A binder for this site on a PilZ domain-containing protein from Mesorhizobium has to cover hydrophobic side chains on exposed strands while satisfying the charged residues and backbone groups around them. The binder here is a nanobody, and both chains are numbered sequentially, with no antibody scheme.

Target sequence: MATFPHVERRLHSREFVLKEATIVTGDASIRCSIRNQHEHGAELRVGSQVELPDRFTLIVPDDDAVYRAVVRWRRNERVGVQVFSNSMKG

Starting nanobody: QVQLQESGGGLVQPGGSLRLSCAASGFAVIDHLMYWVRQAPEKGLEWVSTIVRRSGTTYYKESVKGRFTVSRDNAKNTLYLQMNSLKPEDAAQYYCATDKDYGSLRPFDYRGQGTQVTVSS

Computed backbone of the complex, before any changes:
Amino acid sequence: MATFPHVERRLHSREFVLKEATIVTGDASIRCSIRNQHEHGAELRVGSQVELPDRFTLIVPDDDAVYRAVVRWRRNERVGVQVFSNSMKG
Amino acid sequence: QVQLQESGGGLVQPGGSLRLSCAASGFAVIDHLMYWVRQAPEKGLEWVSTIVRRSGTTYYKESVKGRFTVSRDNAKNTLYLQMNSLKPEDAAQYYCATDKDYGSLRPFDYRGQGTQVTVSS
């Protein structure tokens, strides 16, 4: 599955809406999408030629949130990350 | 000795405007990913906006898009947040923030003391 901004349809399932996100690494901003997300992790879809550091900032406007992401695995365009947020209760 | 000092908060009526400032010392704001975050009573720290270091690309939480504008003045080493059309839900302590380094596991881990924004009818 490539990184893409559009809904991918399945034969027997409801439409899947991928959340848009932005990876920030130093000066670079790289658009990506979140395929799966759970309490402590996410799977991102990023262009297969895009090099990523082990750690980066992930901006997710639909969540009204910014996370620190740590890469756990990568297979081509798919990137598994662990996500961390600052304490929302300070 | 890195320091961030927020100012410009105050009391404003709904629909009013405020401009917050964040004076930085010990580093250049153009060289860092800079954020505005806020904290209302009994709530956690909430991301408001980001300005990406060299490029200056900006991002906003949905509820403030079109009303808030983040900017910077590199000669004064100062970050700004122009807040227009203020609503009661915008009332909070506002902080400018940056990441200490990319090794940190938490965003916004370096911020100043904040400046209070109060919106009253």

Every verdict on binding, like every structure, comes from computation and not from measurement.

At the start, nanobody L33, Y35, W47, T50 and Y59 cover a patch formed by target V24, T57, I59 and V66. CDR2 reaches target D27, and CDR3 meets target R68, F84 and N86. Each variant is built on and compared with the baseline, the best design so far.

## Position 50

What does T50W in CDR2 do?

Predicted binding is reduced, so threonine stays. T50 rests against target I59, whereas the tryptophan variant cannot be placed reliably. The large ring probably lacks room there.

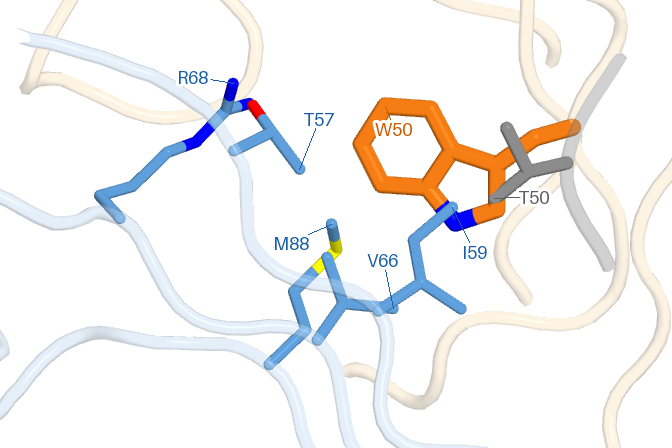
T50W is shown near target I59 and V66, with the old side chain gray, the new one orange and target residues blue. Here and below, any dashes link polar atoms that lie close in one sampled model; the text follows the consensus of the predictions, so the two can differ.

## Positions 33, 102 and 104

How do L33F, Y102H and S104R fare together?

The variant is predicted to bind far more weakly and is dropped. In the baseline, L33 lies against target V24 and T57, Y102 hydrogen-bonds to the backbone of target G26, and S104 has a backbone hydrogen bond with target R68. No dependable pose emerges. Crowding by phenylalanine or repulsion between arginines is plausible, but neither is isolated.

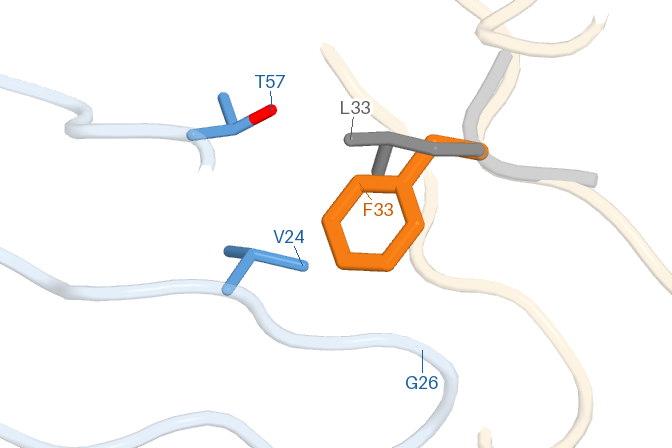
L33F is overlaid on the earlier pose, beside target V24, G26 and T57.

## Positions 33, 54 and 109

What follows from L33I, R54G and D109P?

Predicted binding is essentially unchanged, and the baseline stays. I33 keeps contact with target V24 but loses target T57. G54 gives up packing against target D27, and P109 loses a faint contact with target N86. These contacts appear dispensable, unless opposing effects cancel.

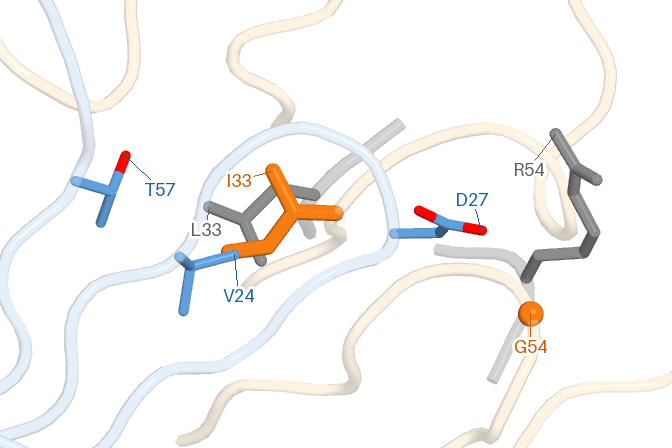
L33I and R54G appear with target V24, D27 and T57.

## Position 107

What happens with P107S in CDR3?

It is computed to be unfavorable, and proline remains. P107 packs against target V66 and S85 and has a backbone hydrogen bond with target N86. With serine, the pose is uncertain. A small polar side chain probably cannot replace the ring's nonpolar surface.

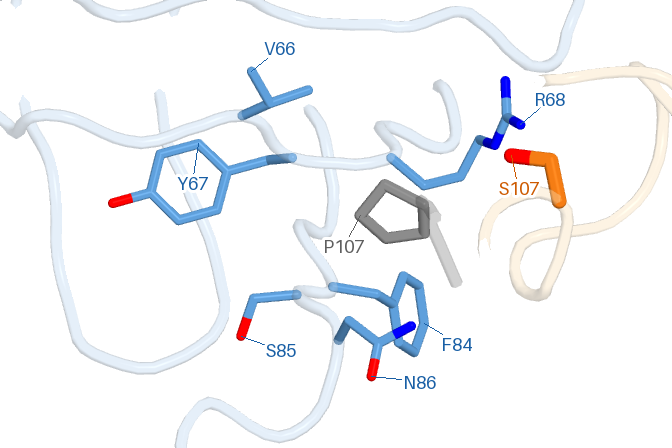
P107S is superimposed on the earlier pose, near target V66, S85 and N86.

## Positions 57 and 105

How does the nanobody respond to T57P and L105V?

It is predicted to bind more tightly, and both substitutions enter the baseline. Nanobody T57 has no stable contact, while P57 grazes target S29. L105 packs against target F84, whereas V105 only brushes it and target R68. Such light contacts do not explain the gain or show which substitution supplies it.

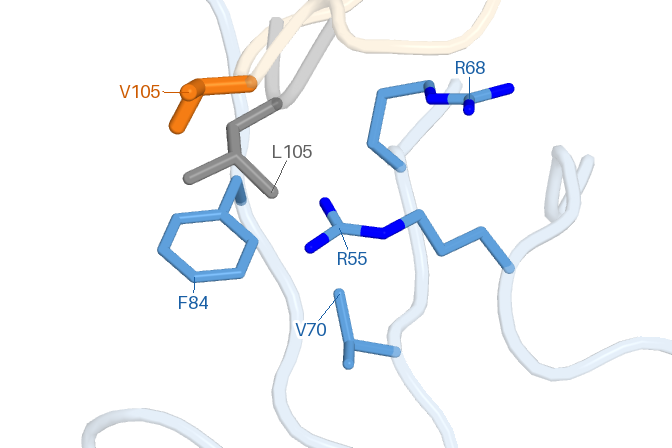
L105V is shown among target R55, R68, V70 and F84.

## Positions 59, 104 and 108

What is the effect of Y59R, S104R and F108Y?

Predicted binding is sharply reduced, and none is kept. Baseline Y59 covers target T22 and I59 and hydrogen-bonds to target S29, S104 bonds with target R68, and F108 meets target V66. The variant has no reliable placement. S104R again accompanies a large loss, consistent with charge repulsion, though either aromatic replacement could also contribute.

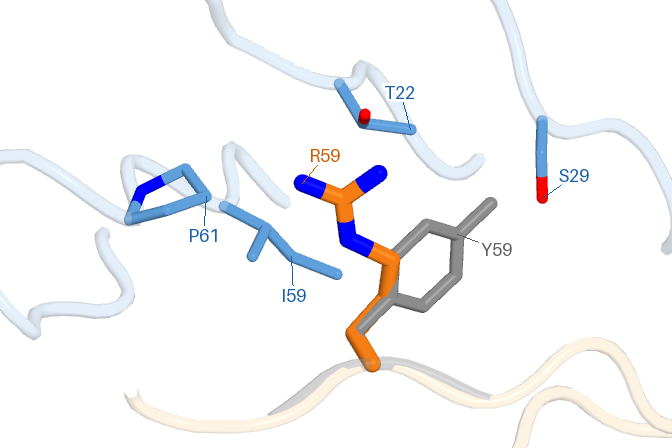
Y59R is laid over the earlier pose, with target T22, S29 and I59.

## Position 53

Which way does R53H move the prediction?

It is predicted to boost binding and is carried forward. R53 packs against target G26 and D27, forming a salt bridge with the latter. H53 instead hydrogen-bonds to the backbone of target T25 and G26, and nanobody G103 gains a backbone hydrogen bond with target R55. In this setting, those bonds seem to outweigh the lost charge pair.

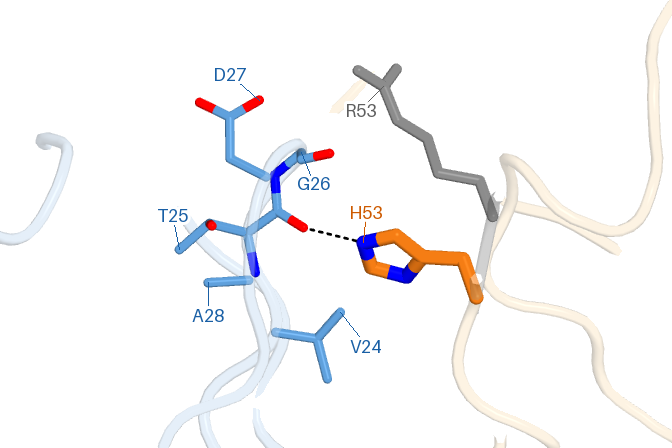
R53H sits beside target T25, G26 and D27.

## Positions 53 and 108

What comes of pairing H53L with F108S?

The pair is computed to be strongly unfavorable and is discarded. Leucine's side chain cannot hydrogen-bond to target T25 and G26, and serine lacks the ring that F108 sets against target V66 and N86. Either loss could matter, but there is no trustworthy pose to inspect.

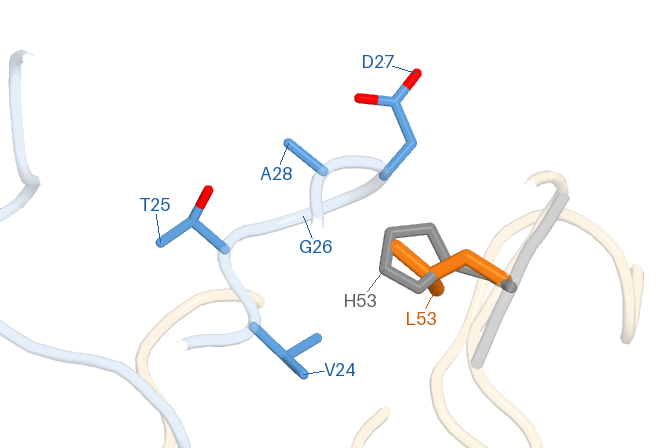
H53L is drawn against target residues V24 through A28.

## Positions 35, 102 and 109

How does a variant with Y35F, Y102W and D109A compare?

It is predicted to bind more weakly, so the baseline holds. F35 still meets target V66, and A109 loses only a slight touch on target N86. W102 trades packing against target T25 and G26 for a backbone hydrogen bond with target R55. Nanobody R106 also loses its bond to target S85, and P107 leaves target V66 and Y67, suggesting that CDR3 shifts.

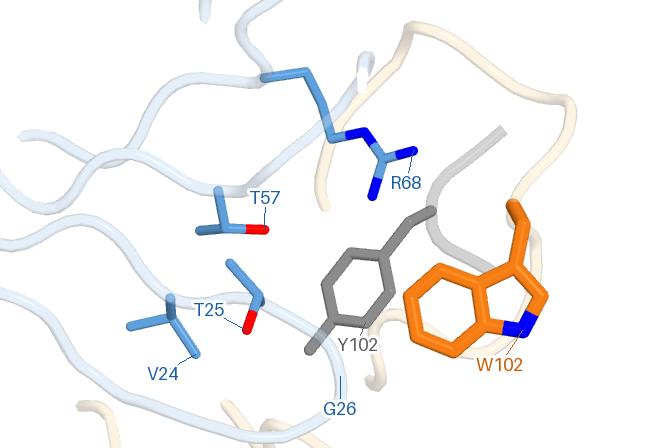
Y102W appears near target T25, G26 and R68.

## Positions 59 and 108

What do Y59W and F108L do together?

They are predicted to diminish binding greatly, and neither is retained. W59 still covers target T22 and I59 and reaches target P61, but loses tyrosine's hydrogen bond to T22. L108 leaves target V66 and N86, merely skimming target R68, and nanobody R106 and P107 lose contacts too. Hydrophobic character alone seems insufficient at one or both positions.

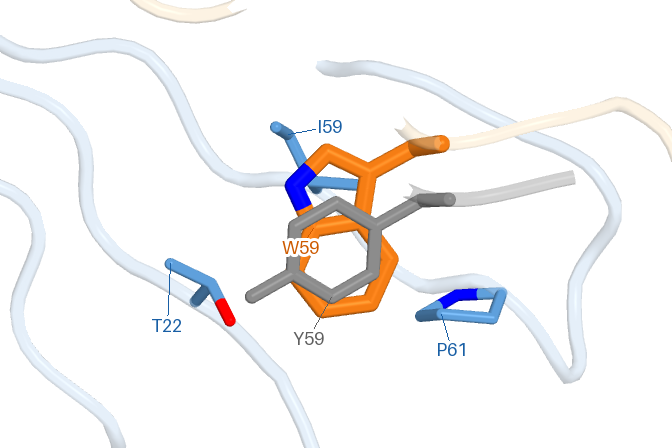
Y59W is shown with target T22, I59 and P61.

## Positions 52, 105 and 107

Where do V52H, V105F and P107D lead?

Predicted binding is much reduced, leaving the baseline in place. There, V52 meets target V24, V105 lightly contacts target R68 and F84, and P107 nestles among target V66, Y67, S85 and N86. The variant's pose is unresolved. Burying aspartate's charge could be costly, although the two larger side chains may share the blame.

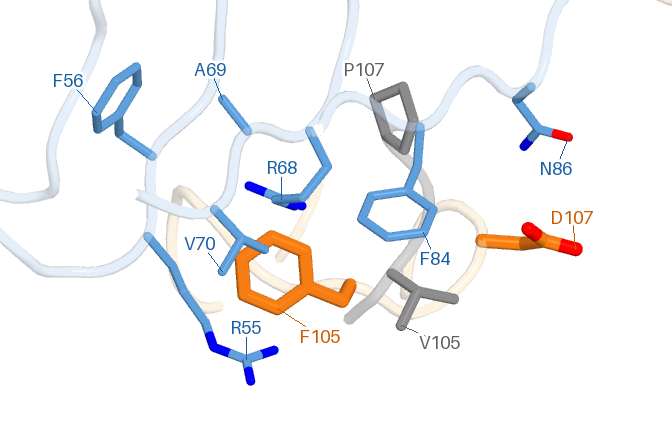
P107D and V105F are overlaid on the earlier pose, near target R68, F84 and N86.

## Position 50 again

How does T50N fare?

This variant is predicted to bind far more weakly, and T50 is kept. Threonine's packing against target I59 gives way to glancing contacts with target I59 and V66. Nanobody H53 gains contact with target D27, but R106 loses target S85 and N86, and P107 loses target Y67. A polar amide probably suits this hydrophobic spot poorly.

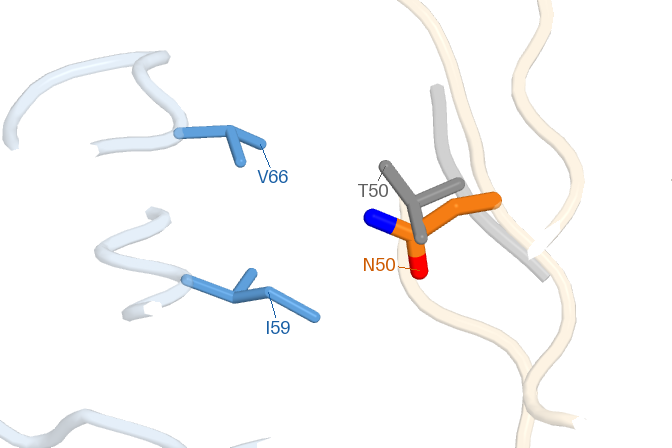
T50N lies beside target I59 and V66.

## Positions 33 and 35

What results from L33A and Y35M in CDR1?

The combination is computed to be unfavorable and is set aside. A33 loses target T57 and scarcely reaches target V24, while M35 only grazes target V66, where tyrosine packs. Nanobody H53 gains packing, but D99, G103 and R106 lose polar contacts. Thinner coverage of the hydrophobic patch is a likely cause.

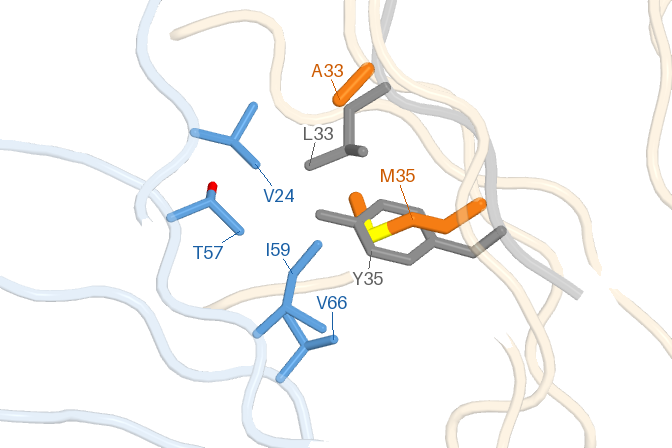
L33A and Y35M face target V24, T57, I59 and V66.

## Positions 104, 105 and 107

What happens when CDR3 takes S104E, V105I and P107L?

Predicted binding is about the same, and the baseline is retained. E104 preserves the backbone hydrogen bond with target R68, and I105 packs more fully against target F84. L107 keeps contact with target V66 and Y67 and the backbone bond with target N86, though nanobody R106 loses contacts. Unlike serine, leucine may supply enough nonpolar surface to stand in for proline.

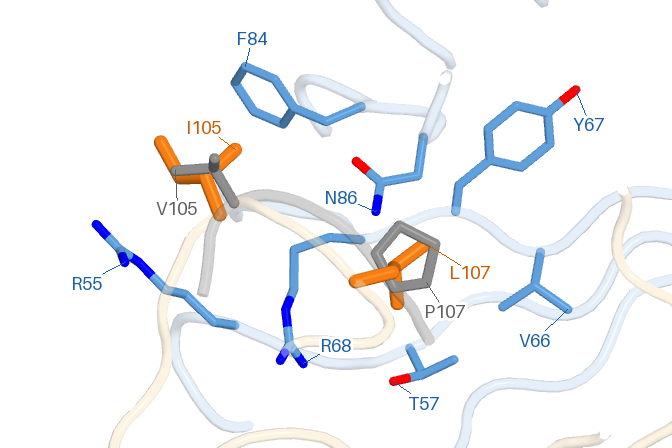
P107L and V105I appear among target V66, Y67, R68, F84 and N86.

## Positions 35, 53 and 105

How do Y35I, H53Q and V105F affect the design?

They are predicted to diminish binding severely and are not adopted. I35 loses target V66, and Q53 bonds to the backbone of target T25 but no longer G26. F105 packs more fully against target F84, yet nanobody G103 and R106 lose their hydrogen bonds. The bulkier ring may displace CDR3, but its effect is not isolated.

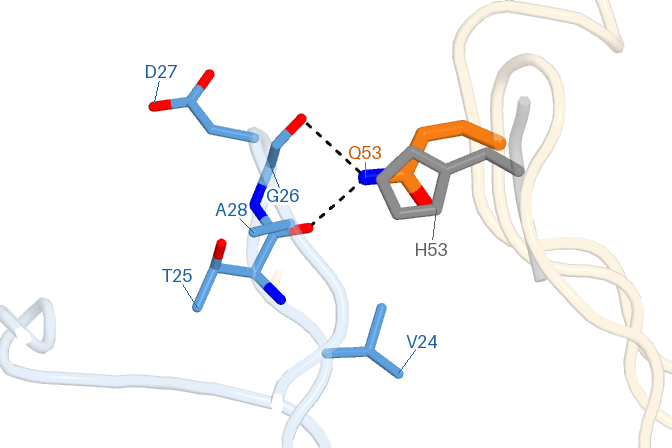
H53Q is shown beside target T25, G26 and D27.

## Positions 53, 57 and 102

What is the outcome of H53R, P57N and Y102E?

Predicted binding is improved, and all three are kept. R53 exchanges histidine's bonds to the target backbone for the salt bridge with target D27. N57 hydrogen-bonds to target S29, where proline has no lasting contact. E102 leaves target T25 and G26 for a backbone hydrogen bond with target R68, whose charge may also attract it. Nanobody D99 loses its salt bridge with that arginine, and G103 its bond with target R55. Since R53H alone is computed to be favorable, the gain may come from N57 or E102, but no variant separates them.

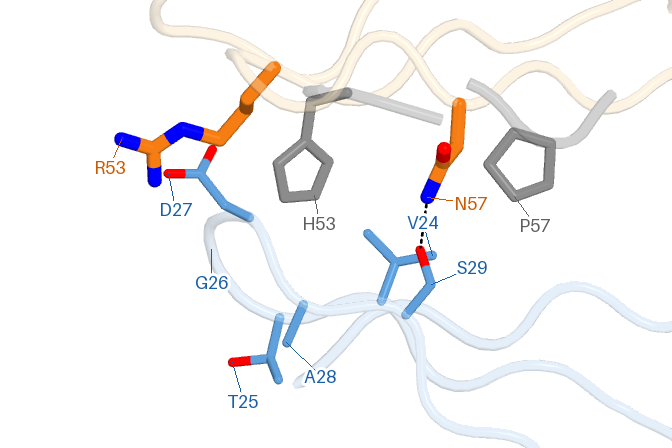
H53R and P57N are drawn with target G26, D27 and S29.

## The resulting design

This last variant is the best overall and is predicted to bind far more tightly than the start, from which it differs by T57N, Y102E and L105V.

Final nanobody: QVQLQESGGGLVQPGGSLRLSCAASGFAVIDHLMYWVRQAPEKGLEWVSTIVRRSGNTYYKESVKGRFTVSRDNAKNTLYLQMNSLKPEDAAQYYCATDKDEGSVRPFDYRGQGTQVTVSS

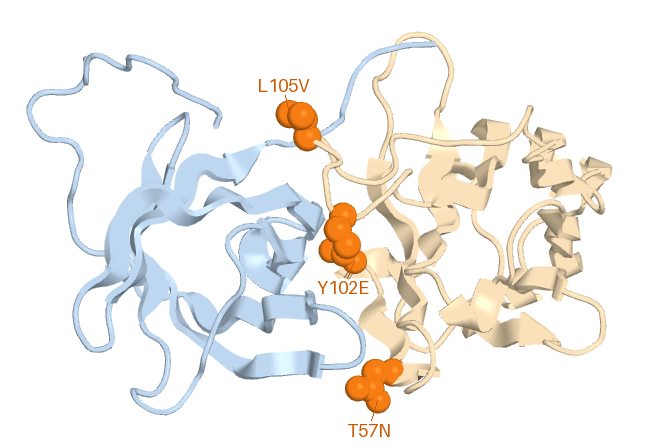
The whole complex shows the target in pale blue and the nanobody in pale orange, with side chains that differ from the start as orange spheres.

## What this target wants

The predictions favor closely fitted nonpolar cover for the target's strands: an aliphatic residue at nanobody position 33 over target V24, with W47 and Y59 over target I59. Position 50 favors compact threonine over tryptophan or asparagine. Y35, Y59 and F108 are worth keeping, since every variant replacing them has reduced predicted binding, though always alongside other substitutions.

In CDR3, the models favor a nonpolar residue at 107, proline or perhaps leucine, against target V66 and Y67, and a modest aliphatic side chain at 105 beside target F84. Serine at 107 is disfavored. Aspartate there, phenylalanine at 105 and arginine at 104 are suspect, on evidence from combinations only.

Around the rim, the predictions favor polar partners: arginine or histidine at 53 for target T25 through D27, and, as a combination with R53, N57 for target S29 and E102 for target R68. Nanobody K61 and E62 engage target D64, although they, like W47, are never varied.